The starting design is a 122-residue nanobody modelled against ADP-ribosyl-(dinitrogen reductase) hydrolase. Its CDR2 covers a hydrophobic patch formed by the target's helical Leu32, Phe35 and Ala36, together with Leu9, Phe42 and Val80. CDR3 meets a polar edge at target Asn37 and Glu39, and the framework adds contacts alongside.

Target: MAQSATPNLQISPSVQQKLAGKKPPVKQDEILQCFANREGKFLLDTREDHKSDPPTRWFIAETNFGRKLKIAFIPRGAVVTIRTAYDPNDDELRIYNKHGMQTN

Starting binder: EVQLVESGGGLVQPGRSLTLSCAASGFTVSGDVMGWYRQAPGKQRELVALILGRVPMYADSVKGRFTISRDNAKNSIYLQMNSLRPEDTALYYCAKRNPNSTGPTPGEKKYWGQGTQVTVSS

Predicted starting complex, target first:
């Protein structure tokens, strides 16, 4: 149930169900680990079917146990809302290495 | 050079509070993602809390009891620990990522402090 005092990291019930259905399932602690372990930038998700305001951002990082996850989220001030998280495919890894791991 | 110095640990009774400090030098805490970790004897080091810009995030085991904060003027982060339990007994570290690391593991890709001991016992 939504409340007026929302948590800083939000995962809706429908997204929780989606994450639990991944193979293997994606746990909230793994998402947290990925934020802590991030080496690259947050990229904008410009795909038509994932449009949002503010725009969805994404990155790839490792959990503490070596699992690579793509995390898609919407930042709003002091709150982050998770859209999805899953094991990236080879194309997504290549895109992130090209655009997210560049040093300016 | 990057240095992280934890302080504020001690022996406290269950239910009491403690505030840990992490003084940083060699970088600006406001421009980085920083976190608190802990390691109990014989256990793996675990993430406790992190602060991403203005967004604090917490492990489920401490949510509602611990608060991470940042003081940019003192270039420091803090961990306010309330309602302490014996299970919170651990060596507490602050950490930040090392963007120039060549190490293969997430732990090797971070700068770590030396840690400060928190012991919660009757």
């Amino acid at each position: 149930m939504a409340q007026s005092a929302t948590p800083n990291l939000q995962i809706s019930p429908s997204v929780q169900q989606k994450l639990a259905g991944k193979k293997p399932p994606v746990k909230q602690d793994e998402i947290l680990q990925c934020f802590a372990n991030r080496e690259g930038k947050f990229l904008l998700d410009t795909r038509e079917d994932h449009k949002s305001d503010p725009p969805t951002r994404w990155f790839i990082a490792e959990t503490n146990f070596g699992r690579k996850l793509k995390i898609a989220f919407i930042p709003r001030g002091a709150v982050v809302t998770i859209r999805t998280a899953y094991d990236p495919n080879d194309d997504e890894l290549r895109i992130y290495n090209k655009h997210g791991m560049q040093t300016n | 050079e990057v240095q992280l110095v934890e302080s504020g640990g001690g022996l406290v009774q269950p239910g009491r509070s403690l505030t840990l400090s992490c003084a940083a030098s060699g970088f600006t805490v406001s421009g980085d993602v920083m976190g608190w970790y802990r390691q109990a004897p014989g256990k793996q080091r675990e993430l406790v809390a992190l602060i991403l810009g203005r967004v604090p995030m917490y492990a489920d085991s401490v949510k509602g009891r611990f608060t991470i904060s940042r003081d940019n003027a003192k270039n420091s982060i803090y961990l306010q620990m309330n309602s302490l339990r014996p299970e919170d007994t651990a060596l507490y570290y602050c950490a930040k990522r090392n963007p120039n690391s060549t190490g293969p593991t997430p732990g090797e890709k971070k700068y770590w402090g030396q840690g400060t001991q928190v012991t919660v016992s009757s």

Every structure and outcome here is computed, and none is measured. Numbering runs sequentially along each chain rather than by an antibody scheme.

## Round 1: Leu50

The binder's leucine 50, in CDR2, goes to lysine. The leucine rests on target Leu32, Phe35 and Ala36. Set against the starting design, the variant has far inferior predicted binding. It cannot be placed reliably, probably because a charge is costly to bury in this patch.

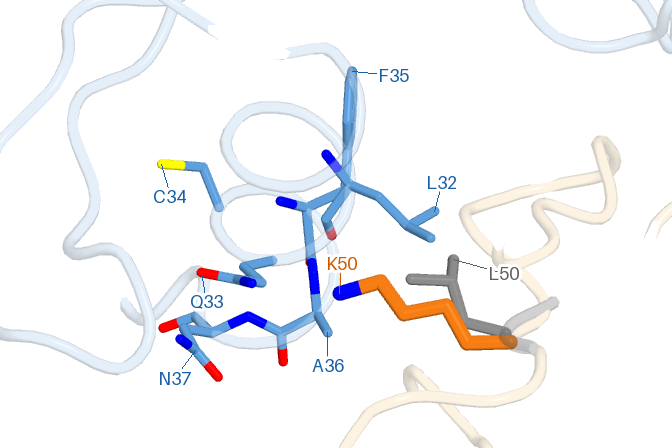
Leucine 50 to lysine, overlaid on the earlier pose, with the old side chain gray, the new one orange and target residues, including Leu32, Phe35 and Ala36, blue. In every panel, a dashed line is a polar contact in that particular model; the text counts only contacts that most of the models share.

## Round 2: Pro106

In CDR3, proline 106, which lies against target Asn37, becomes glycine. The prediction is severely impaired binding. No dependable pose emerges, and I suspect glycine loosens a loop that proline holds in shape.

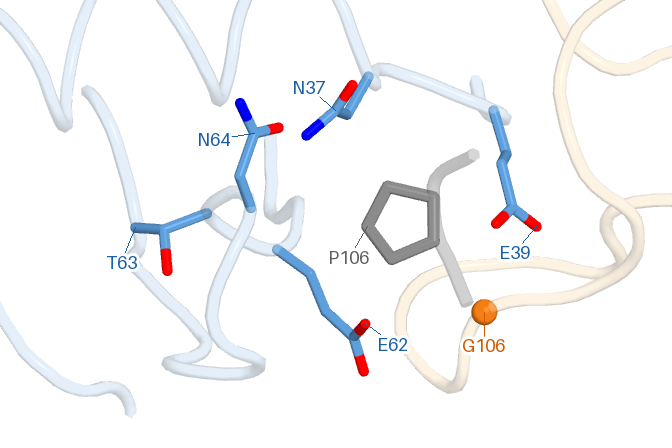
Proline 106 to glycine, overlaid on the earlier pose near target Asn37 and Glu62.

## Round 3: Arg54

Arginine 54 to tyrosine changes a CDR2 residue that only grazes target Gly77 and Ala78. Predicted binding worsens. The binder's placement becomes uncertain, which such slight contacts do not explain.

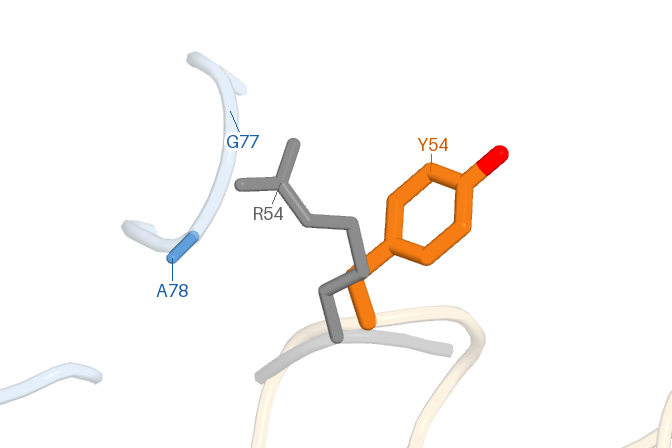
Arginine 54 to tyrosine beside target Gly77 and Ala78.

## Round 4: Met57

Methionine 57 to leucine alters a CDR2 side chain nestled among target Leu9, Leu32, Phe35 and Val80. My read of the prediction is a loss in affinity. The pose is unresolved; branched leucine may be unable to follow methionine's path between these residues.

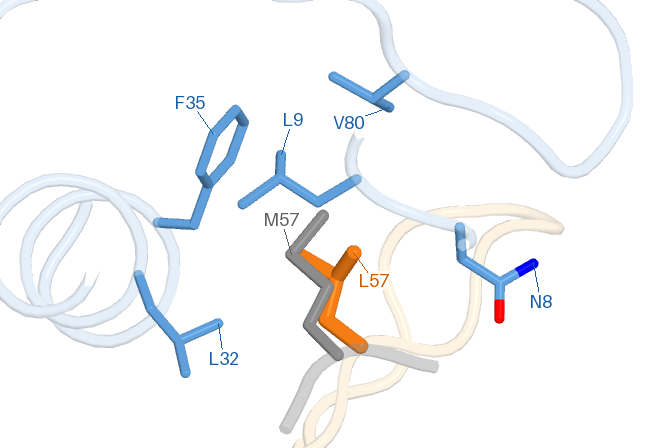
Methionine 57 to leucine among target Leu9, Leu32, Phe35 and Val80.

## Round 5: Pro106

The binder's proline 106, next to target Asn37, now becomes asparagine. Honestly, the modelled mutant looks like a long step backward. It finds no convincing seat. Since glycine also fares badly, the proline ring probably matters, for stiffness or for packing.

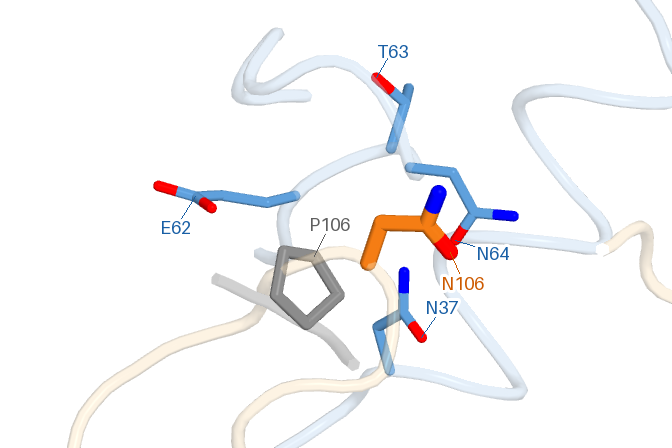
Proline 106 to asparagine, overlaid on the earlier pose near target Asn37 and Glu62.

## Round 6: Pro56

Proline 56 to glutamate replaces a CDR2 contact with target Asn8. Compared with the current lead, still the starting design, its computed binding is inferior. The new contacts are too uncertain to read, but proline may brace the backbone between the binder's Val55 and Met57.

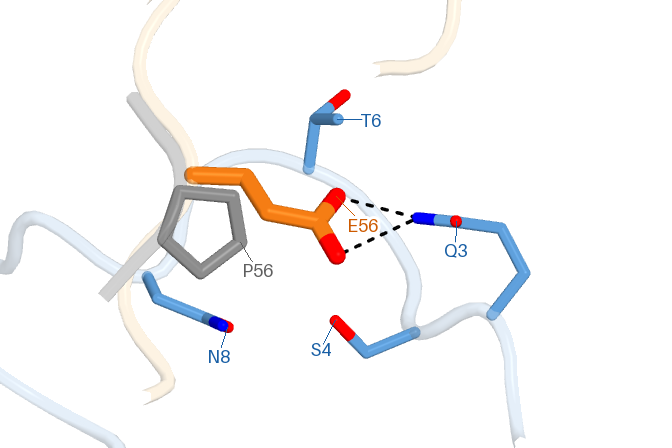
Proline 56 to glutamate near target Gln3, Ser4, Thr6 and Asn8.

## Round 7: Pro56

The same proline 56, against target Asn8, goes to asparagine. The calculation returns greatly impaired binding. Again the pose is unsettled. Asparagine is neutral, so losing the ring seems a better explanation for both results than charge.

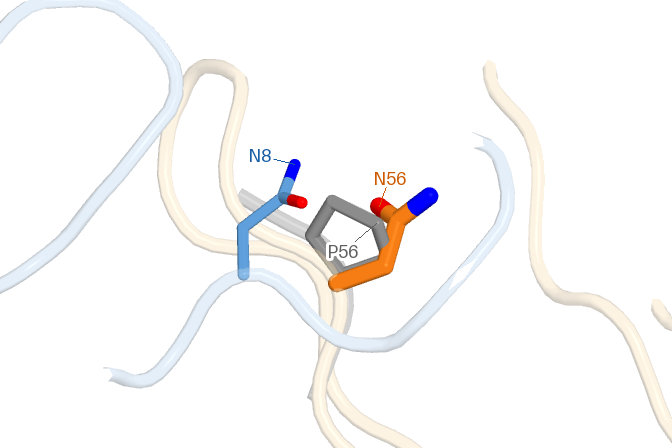
Proline 56 to asparagine beside target Asn8.

## Round 8: Leu52

Leucine 52 to methionine changes the CDR2 residue lying on target Phe35 and Phe42. Predicted binding improves, and this becomes the current lead. Methionine touches the same two rings, while the binder's Leu47 loses contact with target Ala36. A flexible chain with a polarizable sulfur probably fits these aromatics more comfortably.

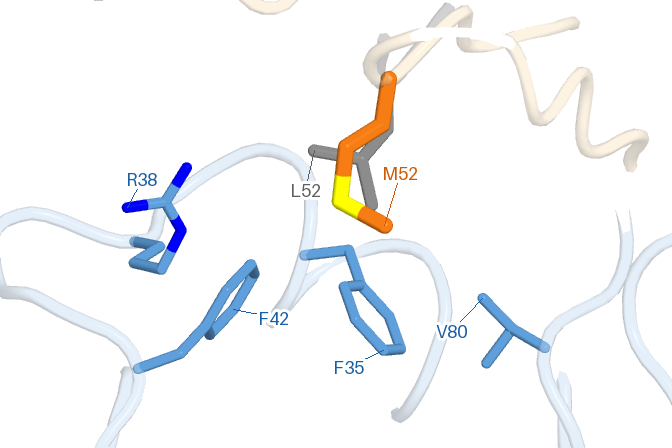
Leucine 52 to methionine with target Phe35, Arg38, Phe42 and Val80.

## Round 9: Met52

The binder's new methionine 52, on target Phe35 and Phe42, goes to tyrosine. I read the prediction as a large loss in affinity. No trustworthy pose remains, suggesting that the site cannot accommodate a rigid ring or its hydroxyl.

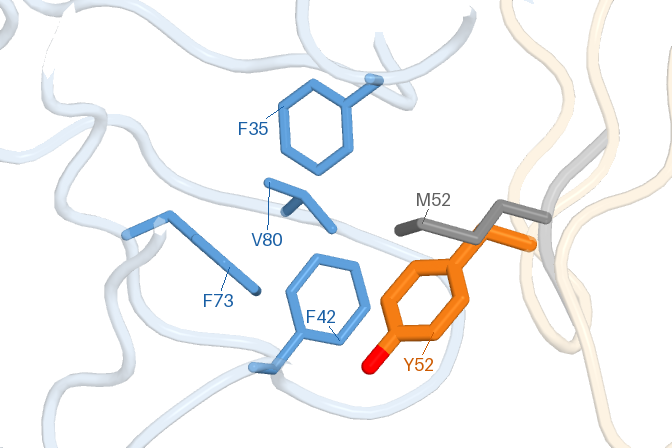
Methionine 52 to tyrosine with target Phe35, Phe42, Phe73 and Val80.

## Round 10: Met57

Methionine 57 to leucine is tried in the binder carrying Met52, where Met57 still meets target Leu9, Leu32, Phe35 and Val80. Frankly, the computed result looks like a major setback. The placement is again doubtful, plausibly for want of methionine's reach.

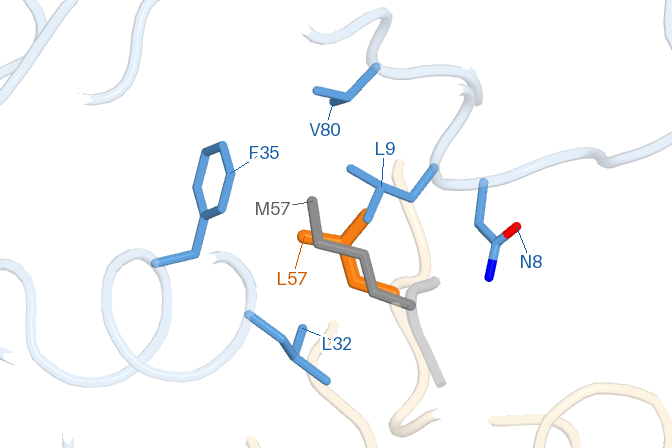
Methionine 57 to leucine near target Leu9, Leu32, Phe35 and Val80.

## Round 11: Arg97

In CDR3, arginine 97 becomes serine. The arginine hydrogen-bonds to the backbone of target Arg38 and lies along Glu39. Against the current lead, predicted binding is far inferior. The complex is poorly defined, and serine is probably too short to keep either interaction.

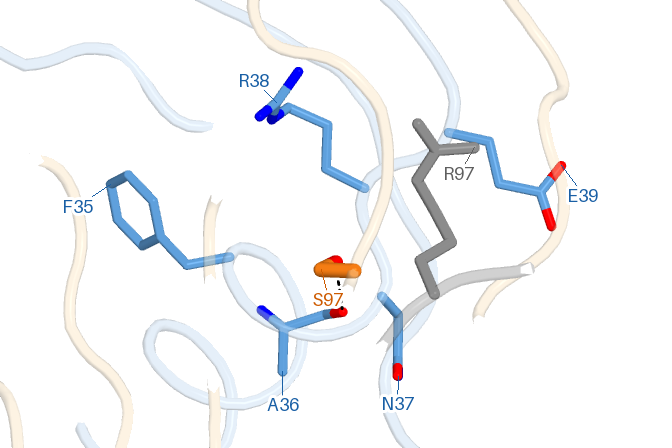
Arginine 97 to serine beside target Phe35 through Glu39.

## Round 12: Leu50

The binder's leucine 50, over target Leu32, Phe35 and Ala36, goes to aspartate. Modelling gives sharply impaired binding, with no credible pose. Both signs of charge now fare badly here, which points to a need for a nonpolar side chain.

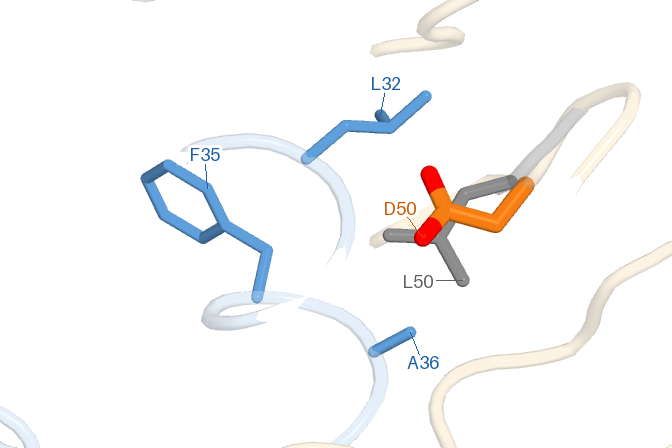
Leucine 50 to aspartate, overlaid on the earlier pose at target Leu32, Phe35 and Ala36.

## Round 13: Val33

Valine 33 to threonine changes a CDR1 residue that brushes target Phe35 and Arg38. Computed binding improves, so Thr33 joins Met52 in the current lead. Its own contacts stay just as light, while the binder's Asp60 gains a backbone hydrogen bond to target Asp29. A hydroxyl may suit this partly polar rim, though the local contacts do not really explain the gain.

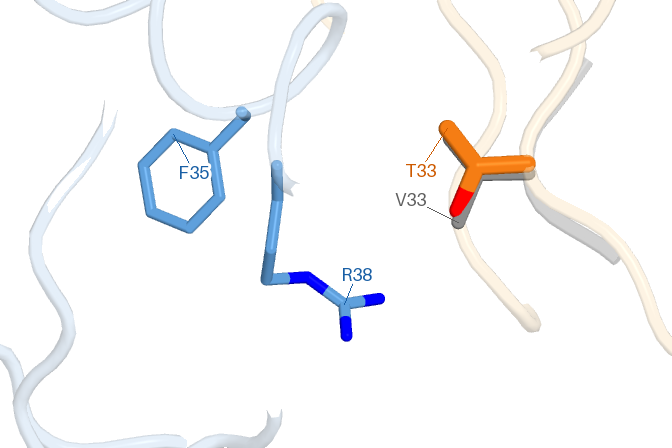
Valine 33 to threonine near target Phe35 and Arg38.

## Round 14: Val55

In CDR2, valine 55, which sits against target Ala78 and Val80, becomes leucine. My read is a large loss in predicted affinity. Leucine keeps both contacts and adds target Val79, but the binder's Leu47 leaves target Gln33 and its Lys109 stops packing against target Glu39. The extra bulk may nudge the whole binder out of position.

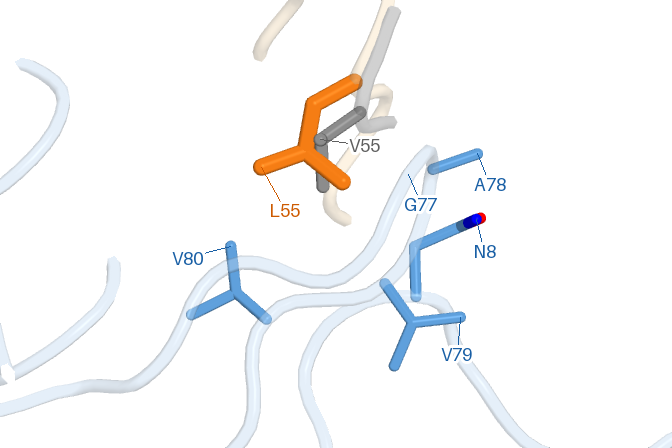
Valine 55 to leucine with target Ala78, Val79 and Val80.

## Round 15: Met57

With Thr33 also in place, the binder's methionine 57 goes to leucine, at the same cluster of target Leu9, Leu32, Phe35 and Val80. Honestly, the prediction looks like a big step backward. Leucine touches target Asn8 and loses Val80. The binder's Lys63 picks up target Pro7, but its Leu47 and Leu50 lose target Gln33 and Leu32 respectively, and its Asp60 loses the backbone bond to target Asp29. The shorter side chain seems to pull the binder away from the helix.

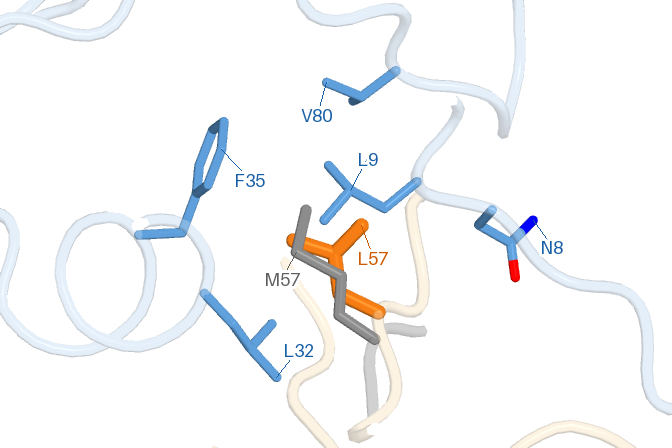
Methionine 57 to leucine with target Asn8, Leu9, Leu32, Phe35 and Val80.

## Round 16: Gly107

Glycine 107 to leucine adds a side chain at a CDR3 position with no lasting target contact. Set beside the current lead, the variant is superior in predicted binding and takes its place. Leucine lies against target Asn64, and the binder's Pro106 now reaches target Glu62. The binder's Lys109 gives up its packing with target Glu39 but keeps the salt bridge. The newly covered surface probably outweighs that loss.

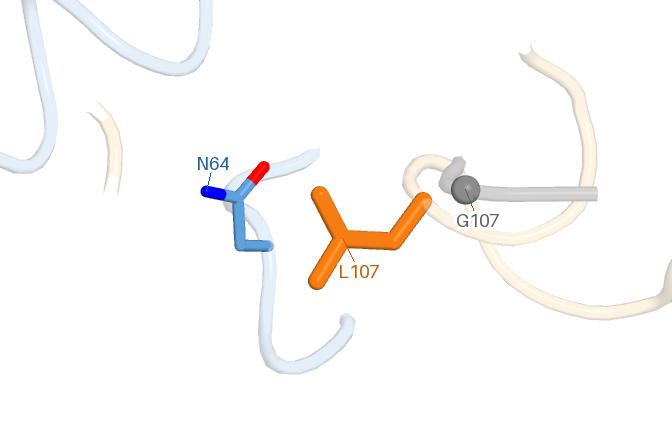
Glycine 107 to leucine beside target Asn64.

## Round 17: Thr28

Threonine 28 to proline changes a CDR1 residue that stands clear of the target. The prediction is essentially unaltered binding, and the replacement is not kept. Proline makes no persistent contact either, which probably explains why so little changes.

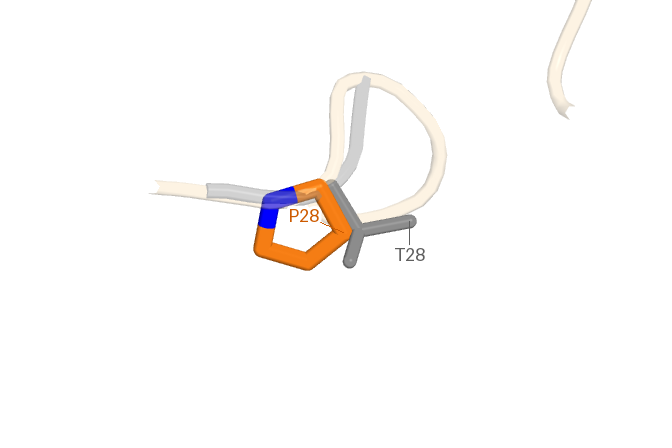
Threonine 28 to proline, with no target residue near enough to draw.

## What the target wants

The best design combines leucine 52 to methionine, valine 33 to threonine and glycine 107 to leucine, and is predicted to bind far better than the start.

Final binder: EVQLVESGGGLVQPGRSLTLSCAASGFTVSGDTMGWYRQAPGKQRELVALIMGRVPMYADSVKGRFTISRDNAKNSIYLQMNSLRPEDTALYYCAKRNPNSTGPTPLEKKYWGQGTQVTVSS

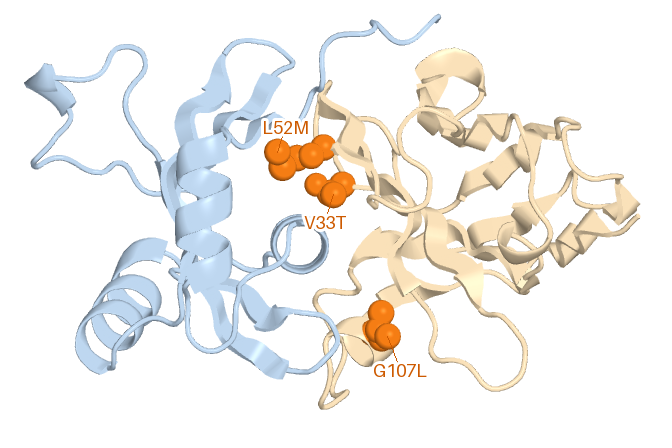
The final complex, with the target pale blue, the binder pale orange and the side chains that differ from the start as orange spheres.

The predictions favor a closely fitted, nonpolar CDR2 over the patch around target Phe35. That means leucine at binder position 50, flexible methionines at 52 and 57, and a compact valine at 55.

At the polar edge they favor long, basic CDR3 side chains, with Arg97 lying along target Glu39. The binder's Lys109 forms a salt bridge to that glutamate, and its Lys110 hydrogen-bonds to target Asn37 and the Ala36 backbone, though neither lysine is varied here. Also untested are the framework contacts: Leu47 on the target helix, Gln44 on target Phe65, and Asp60 and Lys63 at target Gln28. Around the rim, the preferred binder has prolines at 56 and 106, arginine at 54, threonine at 33 and leucine at 107.

The predictions argue against putting a charge at binder position 50, adding bulk at 55, using tyrosine at 52 or leucine at 57, shortening Arg97, or removing either interface proline. An added contact appears to help only when the binder stays seated on the target's helix.